The target is the co-chaperone DjlA N-terminal domain-containing protein from Candidatus Moduliflexota.

Target sequence: MKTPYSYLELAYLSMQIFANDGKVDMEELNKLLGIALRDNQIDEDEKKILQNIFAQVRQNEVNETVWERIHEIRKKYQF

Starting antibody Fv, heavy chain (HC) and light chain (LC), each numbered sequentially from its first residue: VH: EVQLQQSGAELARPGASVKLSCKASGYTDDYDPMQWVKQRPGQGLEWIGAIVPSSGYTRYIQNFKGKATLTADKSSSTAYMQLSSLASEDSAVYYCARDDYSTPFGSMAYWGQGTSVTVSS VL: DIVMTQSPASLSMAIGEKVTIRCITSTDILFYLNWYQQKPGEPPKLLISESNQLAPGVPSRFSSSGYGTDFVFTIENMLSEDVADYYCLQRFNYPYTFGGGTKLEIK

Here is the predicted structure of the unmutated complex.
């Protein structure tokens, strides 16, 4: 499921999102989550990357479904 | 420990409207959605839509746009679904279900007992 | 909308047998699939969330696995109390959609 390279892939995707001023759409979010949460678990490096991404997201800059999923992930994994 | 209490059975005539309620207790996170599901007698489960109580934001599956209207009252922890222009195909049991995102098992984990709606001419 | 193809529609099993129910999705939903049990006159009960997470109080004879588009639900050693309707639900993206259901009966 997860490979040694999943962190590099996640880091690359986070850079693309930061280049887009933190404006995450649902496809991008699902891709991040698919990498980070493939086995319903998150390690510390992946958690740190997701925390940094979510810190850049503003509620009024994403659609409500994206915001809802971010809220879910923050609560489930205690971000 | 979340409990959902739904309003009582409804008997309505074709063309009327009914408003169903679902009151949550034991949990009060207004950022977690309330979902609504329909089940006709002897049939499967059909997702209707969802509302986030804190924002009032709603979504509906296409078949229920214009049929169902979801609202929520945060102060009473109660969600509502109004069904309009009732027809015989609207006769069903309607469930509310609540997400609790604080647990890994939280998506549509808590269900009300259902409200029976019967539309008869 | 994401189409959920659940099979079989009905199943008769003897006590102690292994029950297998499948749910195939029209698009990749990662692990966002739940399984529900519903007995006559009752609301659905969550058994398994997010493909393989057993809900609190659910016996270990229930399990599920899958990722992407192909999901399998299993009851090891069926008991009479397992007679019910079973549904898969995708919660990957709105609108959420249920599978058509599986009626499980004792042979």
């Amino acid at each position: 499921m997860k490979t040694p390279y999943s962190y590099l892939e996640l880091a690359y995707l986070s850079m693309q999102i930061f280049a887009n001023d933190g404006k995450v759409d649902m496809e991008e979010l699902n891709k991040l989550l698919g990498i980070a949460l493939r086995d319903n678990q998150i390690d510390e490096d992946e958690k740190k990357i997701l925390q940094n991404i979510f810190a850049q997201v503003r509620q009024n800059e994403v659609n409500e479904t994206v915001w809802e999923r971010i809220h879910e992930i923050r609560k489930k994994y205690q971000f | 420990e979340v409990q959902l209490q739904q309003s009582g059975a409804e008997l309505a005539r074709p063309g009327a409207s009914v408003k169903l309620s679902c009151k949550a207790s034991g949990y009060t996170d207004d950022y977690d959605p309330m979902q609504w599901v329909k089940q006709r007698p002897g049939q499967g489960l059909e997702w209707i839509g969802a509302i986030v109580p804190s924002s009032g934001y709603t979504r509906y599956i296409q078949n229920f746009k214009g049929k169902a209207t979801l609202t929520a009252d945060k102060s009473s922890s109660t969600a509502y679904m109004q069904l309009s222009s009732l027809a015989s195909e609207d006769s069903a049991v309607y469930y509310c279900a609540r997400d609790d995102y604080s647990t890994p098992f939280g998506s549509m984990a808590y269900w009300g007992q259902g409200t029976s709606v019967t539309v008869s001419s | 909308d994401i189409v959920m193809t659940q099979s079989p529609a009905s199943l008769s099993m003897a006590i102690g047998e292994k029950v297998t129910i499948r749910c195939i999705t029209s698009t990749d939903i990662l692990f966002y699939l739940n399984w529900y049990q519903q007995k006559p006159g009752e609301p659905p009960k969550l058994l398994i969330s997010e493909s393989n997470q057993l809900a609190p109080g659910v016996p270990s004879r229930f399990s599920s696995s899958g990722y992407g588009t192909d999901f399998v639900f299993t009851i090891e050693n069926m008991l009479s109390e397992d007679v019910a309707d079973y549904y898969c639900l995708q919660r990957f993206n709105y609108p959420y959609t249920f599978g058509g259901g599986t009626k499980l009966e004792i042979k």

The structures here are computer models, and each change in binding is judged from a prediction model's confidence in the interface, not from a laboratory measurement.

The first round tests the mutation Y57F in HC CDR-H2. It scores about level with the starting design, which therefore stays the best design so far. HC Tyr57 lies against target Glu64, and Phe57 does the same. The mutation removes only a hydroxyl, so the aromatic ring is probably the part that matters here.

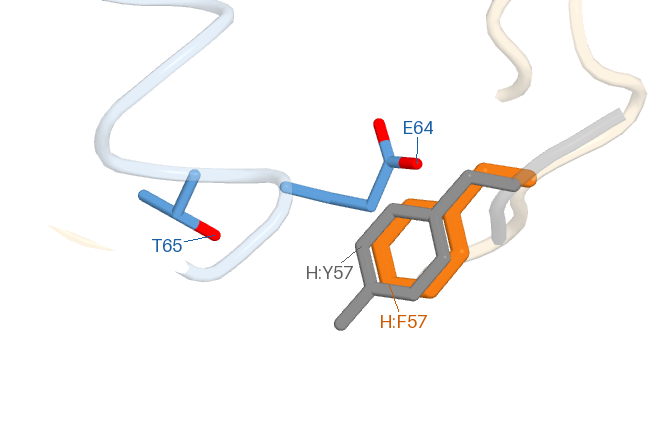
Close-up of HC Y57F with target residues Glu64 and Thr65; the old side chain is gray, the new one orange and the target blue. Each close-up shows one of several predicted models, with close polar atoms joined by dashes; the description keeps to bonds found in a majority of the models.

Next comes Y31F in HC CDR-H1. The predicted binding is essentially unchanged, and the mutation is not carried forward. Tyr31 rests on target His71, and Phe31 keeps that contact, although LC Gln53 no longer packs against target Asn40. As at position 57, the hydroxyl seems to add little in this design, perhaps because the ring supplies most of the contact.

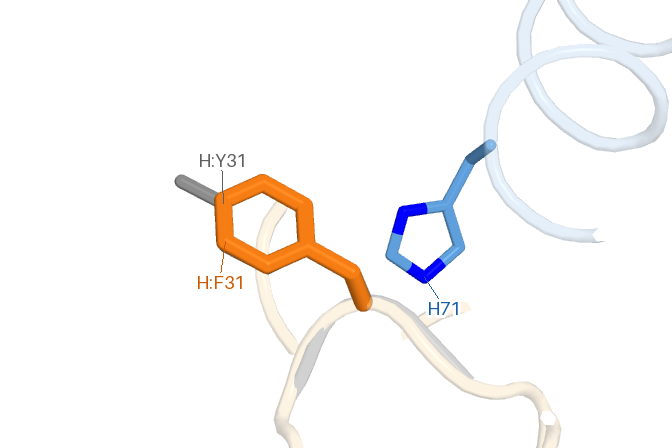
Close-up of HC Y31F with target residue His71.

The third round returns to HC position 57 with Y57D. It is predicted to diminish binding severely, so the best design so far is kept. The tyrosine packed on target Glu64, whereas the model cannot place Asp57 with any confidence. A likely reason is charge: an acid replaces a neutral ring right beside another acid. Phe57, which stays neutral and aromatic, did no such harm.

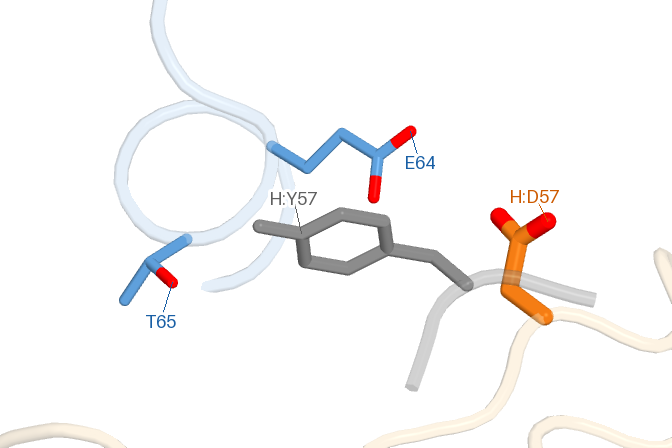
Close-up of HC Y57D with target residues Glu64 and Thr65.

Also in CDR-H2, the next mutation is HC S55N. It ranks about equal to the best design so far, which does not change. Ser55 makes only marginal contact with target Glu64, while the longer Asn55 forms a hydrogen bond with it. Elsewhere, LC Gln53 loses its packing on target Asn40. A new hydrogen bond does not guarantee a predicted gain, and the contacts don't settle why this one brings none.

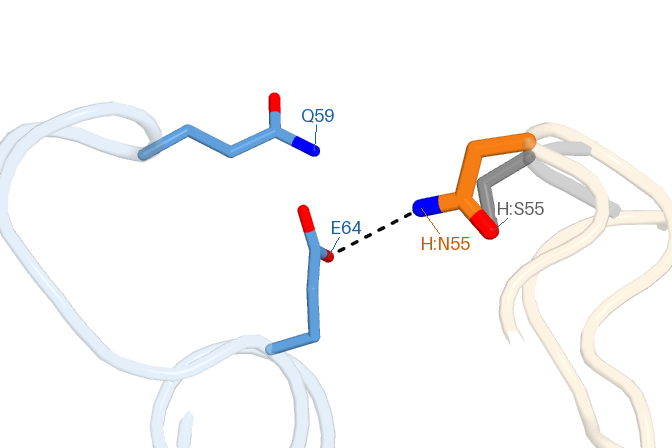
Close-up of HC S55N with target residues Gln59 and Glu64.

The fifth round moves to LC CDR-L3 with F92Y. No real change in binding is predicted, and Phe92 stays. Both residues pack on target Asn30, and both use their backbone to hydrogen-bond with target Arg69. Since the backbone contact survives and the ring is retained, the added hydroxyl appears to be simply tolerated.

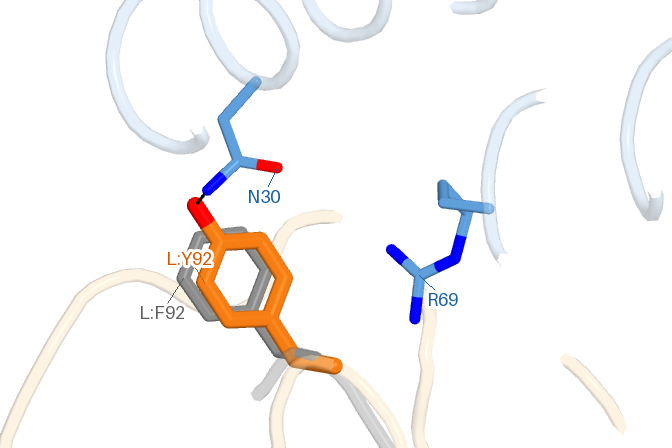
Close-up of LC F92Y with target residues Asn30 and Arg69.

HC position 31 comes up again, this time with Y31T. The result is another near tie, so Tyr31 remains. Thr31 still packs on target His71 and also hydrogen-bonds to it, but neighboring HC Asp32 gives up its own hydrogen bond to the same histidine. One polar contact may be standing in for the other. With Tyr, Phe and Thr all scoring alike, this position looks permissive in the starting design.

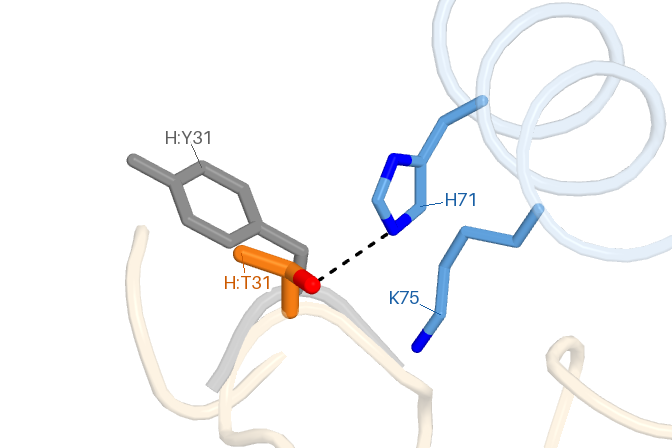
Close-up of HC Y31T with target residues His71 and Lys75.

Now the mutation is P33E, again in HC CDR-H1. It ranks far lower than the best design so far and is dropped. Pro33 packs on target Glu68; Glu33 has no reliably modeled position. Putting a negative charge next to target Glu68 probably creates repulsion, much as Asp57 may do beside Glu64.

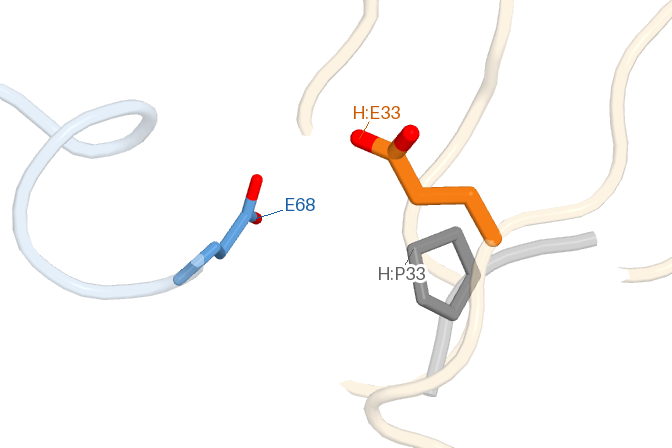
Close-up of HC P33E with target residue Glu68.

On the light chain, F31G changes a CDR-L1 residue. The prediction barely moves, and Phe31 is retained. The phenylalanine packs on target Leu37 and Asn40, while Gly31, with no side chain, makes no lasting contact with the target. Losing so much surface at so little predicted cost suggests that the ring contributes little here.

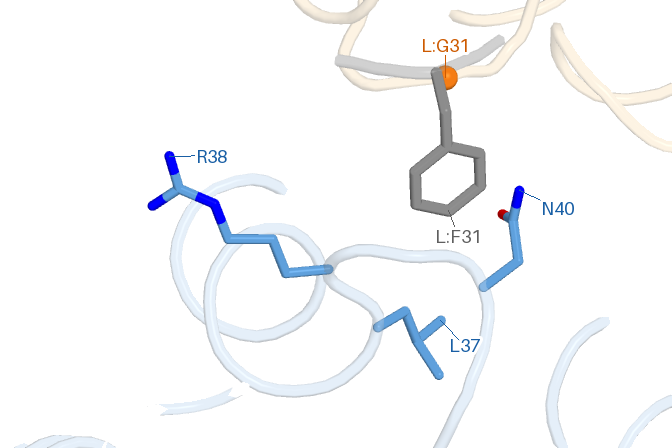
Close-up of LC F31G with target residues Leu37, Arg38 and Asn40.

The neighboring residue is next, with LC Y32F. It is expected to bind about as well as the best design so far, which stays as it is. Tyr32 and Phe32 both pack on target Arg69. The ring is common to both, so the hydroxyl is probably dispensable.

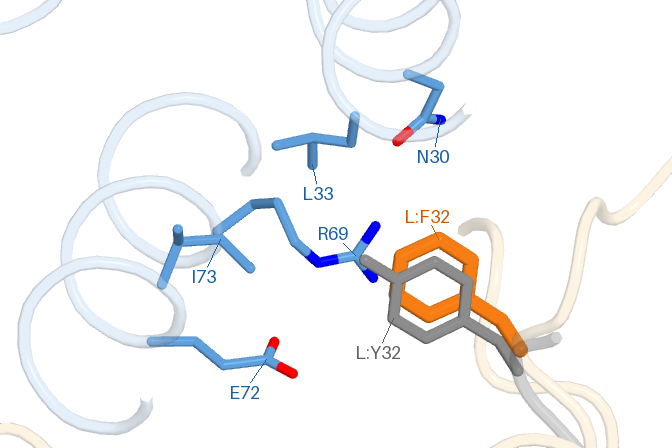
Close-up of LC Y32F with target residues Asn30, Leu33, Arg69, Glu72 and Ile73.

The tenth round is V52N in HC CDR-H2. It is predicted to boost binding, and it becomes the best design so far. Val52 hardly reaches target Glu68, whereas Asn52 packs on it and hydrogen-bonds to it. A polar, uncharged side chain plausibly suits an acidic neighbor better than an aliphatic one. Other contacts shift too: HC Tyr31 now hydrogen-bonds to target Glu64 and packs on Trp67, and HC Asp29 hydrogen-bonds to His71. In exchange, HC Asp32 loses its hydrogen bond to His71, HC Pro33 its packing on Glu68, and LC Tyr94 its hydrogen bond to Glu68.

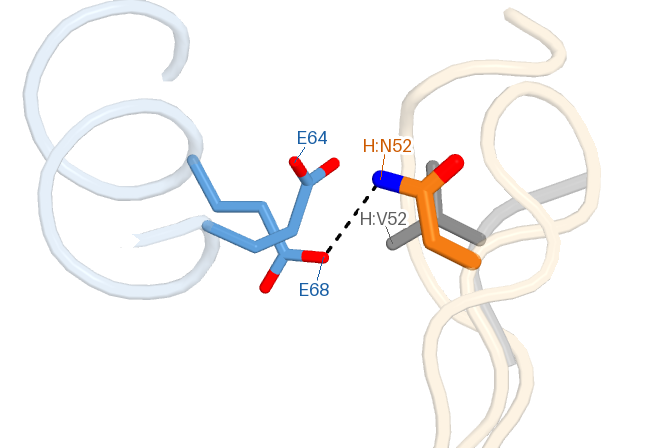
Close-up of HC V52N with target residues Glu64 and Glu68.

With Asn52 in place, the following round combines two CDR-L1 mutations, LC F31Q and Y32F. The pair scores above the best design so far and is carried forward. The side chain of Gln31 hydrogen-bonds to the backbone of target Leu37, replacing Phe31's packing on Leu37 and Asn40. Phe32 packs on target Leu33 as well as Arg69. Meanwhile, LC Glu50 loses its salt bridge with target Lys76. Y32F alone was neutral in the starting design, which hints that Gln31 matters, but F31Q was never tested by itself, so the gain belongs to the pair.

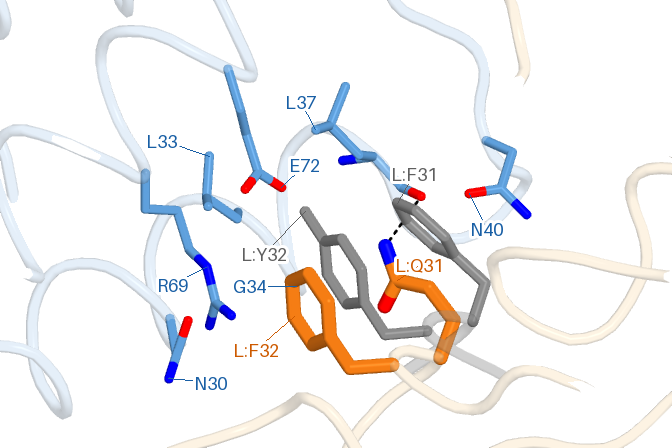
Close-up of LC F31Q and Y32F with target residues Asn30, Leu33, Gly34, Leu37, Asn40, Arg69 and Glu72.

Another double mutation follows: HC D29F in CDR-H1 with LC Q53K in CDR-L2. A large predicted loss results, and neither is kept. Asp29 has a hydrogen bond to target His71 and a salt bridge with Lys75; Gln53 packs on Asn40 and hydrogen-bonds to Lys76. Neither replacement is placed with confidence. Phe29 cannot pair with Lys75, and Lys53 brings a positive charge near Lys76, so either change could plausibly hurt. The round cannot tell them apart.

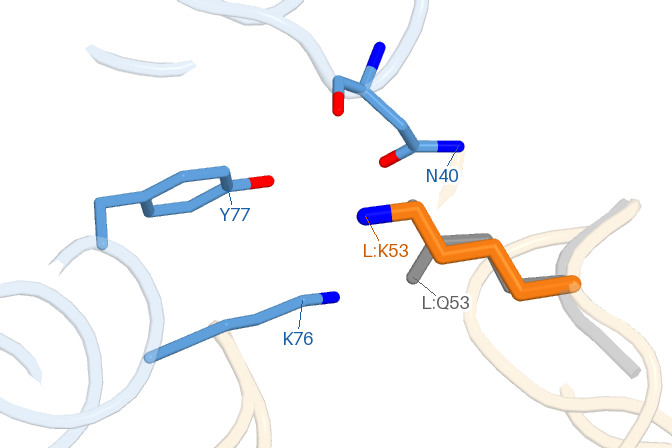
Close-up of LC Q53K, laid onto the earlier design's pose, with target residues Asn40, Lys76 and Tyr77.

Round thirteen tries E50L in LC CDR-L2. It ranks higher, and Leu50 joins the best design so far. Glu50 was touching the target only through a backbone hydrogen bond to Asn40, and Leu50 makes no steady contact at all. Around it, HC Tyr31 gains a hydrogen bond to Trp67 and the backbone of HC Asp100 gains one to Lys76, but HC Asp99 now sits near the like-charged Glu72. HC Asp32 loses its salt bridge with Lys75, HC Tyr101 its packing on Glu72, and LC Gln31 its hydrogen bond to the Leu37 backbone. These mixed changes don't clearly explain the gain.

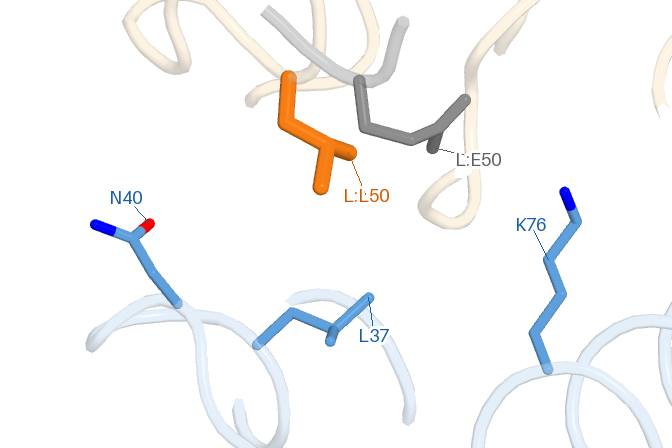
Close-up of LC E50L with target residues Leu37, Asn40 and Lys76.

The next round pairs HC D32R in CDR-H1 with LC N93W in CDR-L3. The combination is expected to be a much weaker binder, so both original residues stay. Asp32 has no steady target contact at this stage, while Asn93 packs on target Met26. Neither Arg32 nor Trp93 gets a trustworthy placement. Trp93 is far bulkier than asparagine and may not fit, but the arginine's share of the loss is unknown.

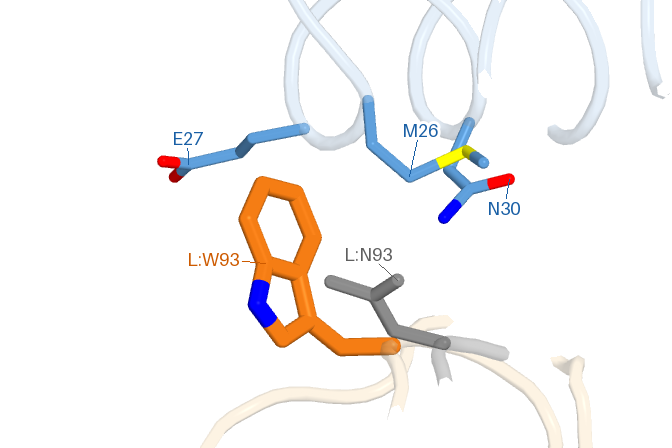
Close-up of LC N93W with target residues Met26, Glu27 and Asn30.

LC CDR-L3 is also the site of Y96H. This scores below the best design so far, a clear loss though not among the most severe, and Tyr96 is retained. Tyr96 hydrogen-bonds to target Arg69, while His96 only grazes it. HC Thr103 also loses its hydrogen bond to Lys76. The missing bond to Arg69 probably accounts for part of the drop.

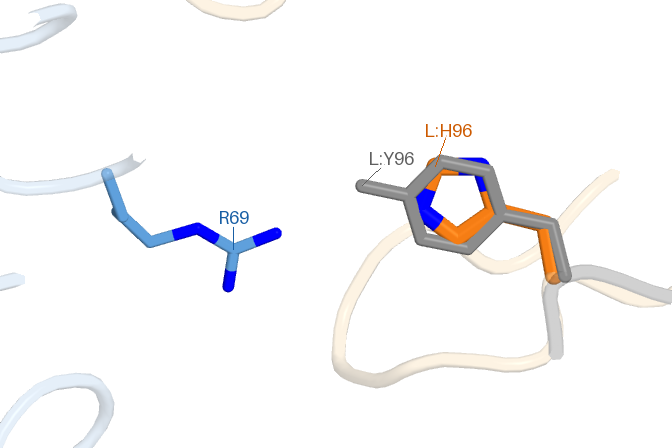
Close-up of LC Y96H with target residue Arg69.

HC position 52 is then revisited with N52Y. A steep fall in binding is predicted, and Asn52 stays. Tyr52 packs on target Thr65 and Glu68 but lacks asparagine's hydrogen bond to Glu68. HC Ser54 and Ser55 gain hydrogen bonds to that glutamate, and the backbone of HC Tyr101 gains one to Lys76. Against this, HC Asp29 loses its hydrogen bond to His71, and HC Tyr31 loses both its contacts with Trp67. The large ring may be crowding its neighbors out of place.

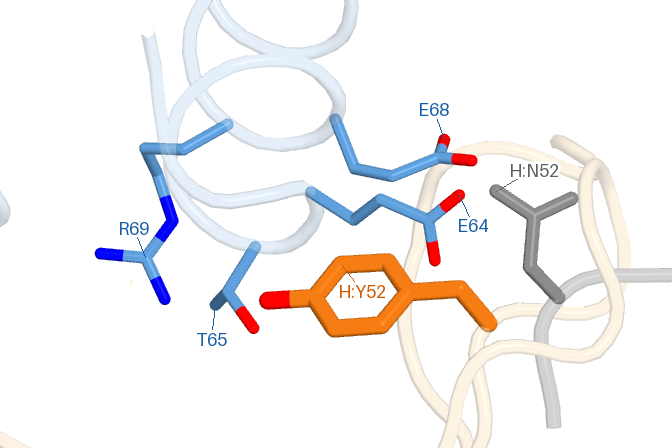
Close-up of HC N52Y with target residues Glu64, Thr65, Glu68 and Arg69.

The last round is T103Q in HC CDR-H3. It ranks level with the best design so far, and Thr103 remains. Thr103 hydrogen-bonds to target Lys76 through both backbone and side chain; Gln103 keeps only the backbone bond. HC Tyr101 gains contacts with Glu72 and Lys76, while HC Phe105 moves from Tyr77 to Lys76 and HC Tyr31 loses its hydrogen bond to Trp67. These gains and losses may roughly cancel.

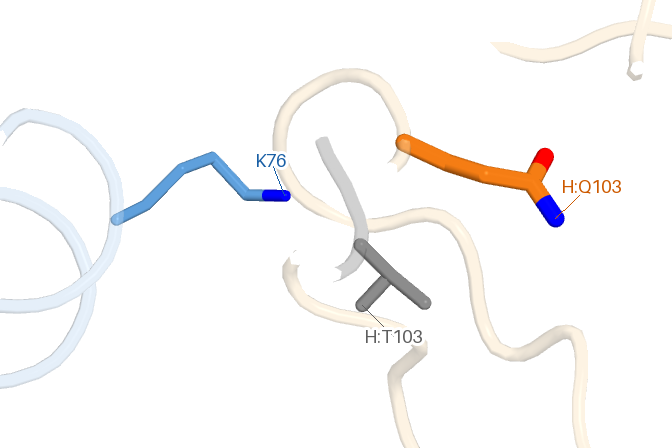
Close-up of HC T103Q with target residue Lys76.

The overall best design therefore carries HC V52N and LC F31Q, Y32F and E50L, and it is predicted to be a far stronger binder than the starting antibody.

Final design, HC and LC: VH: EVQLQQSGAELARPGASVKLSCKASGYTDDYDPMQWVKQRPGQGLEWIGAINPSSGYTRYIQNFKGKATLTADKSSSTAYMQLSSLASEDSAVYYCARDDYSTPFGSMAYWGQGTSVTVSS VL: DIVMTQSPASLSMAIGEKVTIRCITSTDILQFLNWYQQKPGEPPKLLISLSNQLAPGVPSRFSSSGYGTDFVFTIENMLSEDVADYYCLQRFNYPYTFGGGTKLEIK

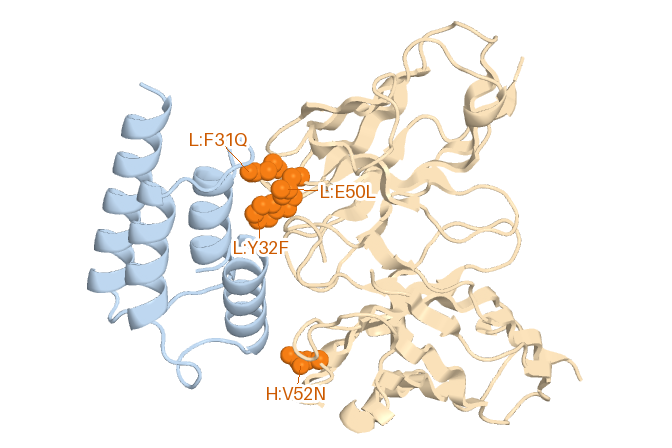
The whole final complex, with the target in pale blue, the binder in pale orange and the side chains that differ from the start as orange spheres.

What does this target want from a binder? Facing its acidic Glu64 and Glu68, the predictions favor neutral side chains at three HC positions: an aromatic ring at 57, proline rather than glutamate at 33, and at 52 a compact polar asparagine rather than valine or tyrosine. HC Arg59, never varied, supplies a matching positive charge to Glu68. New acids on this side are best avoided.

Around Asn30, Leu33 and Arg69, the predictions favor aromatic residues on LC: Phe or Tyr at 92, a ring at 32, and Tyr rather than His at 96. Gln31 is favored together with Phe32, not proven alone. Leu50 is preferred to Glu50, for reasons the contacts leave open. LC Arg91 pairs with target Glu72, and HC Phe105 packs among Leu33, Leu37 and Tyr77; neither was tested, but both look worth keeping.

HC positions 31, 55 and 103 tolerated the changes tried, though 31 and 55 were tested only in the starting design. The D29F/Q53K and D32R/N93W pairs are best avoided as combinations, since the blame within each remains unassigned. Near Lys75 and Lys76, it is prudent to be wary of added positive charge, but that advice rests on chemistry more than on an isolated test.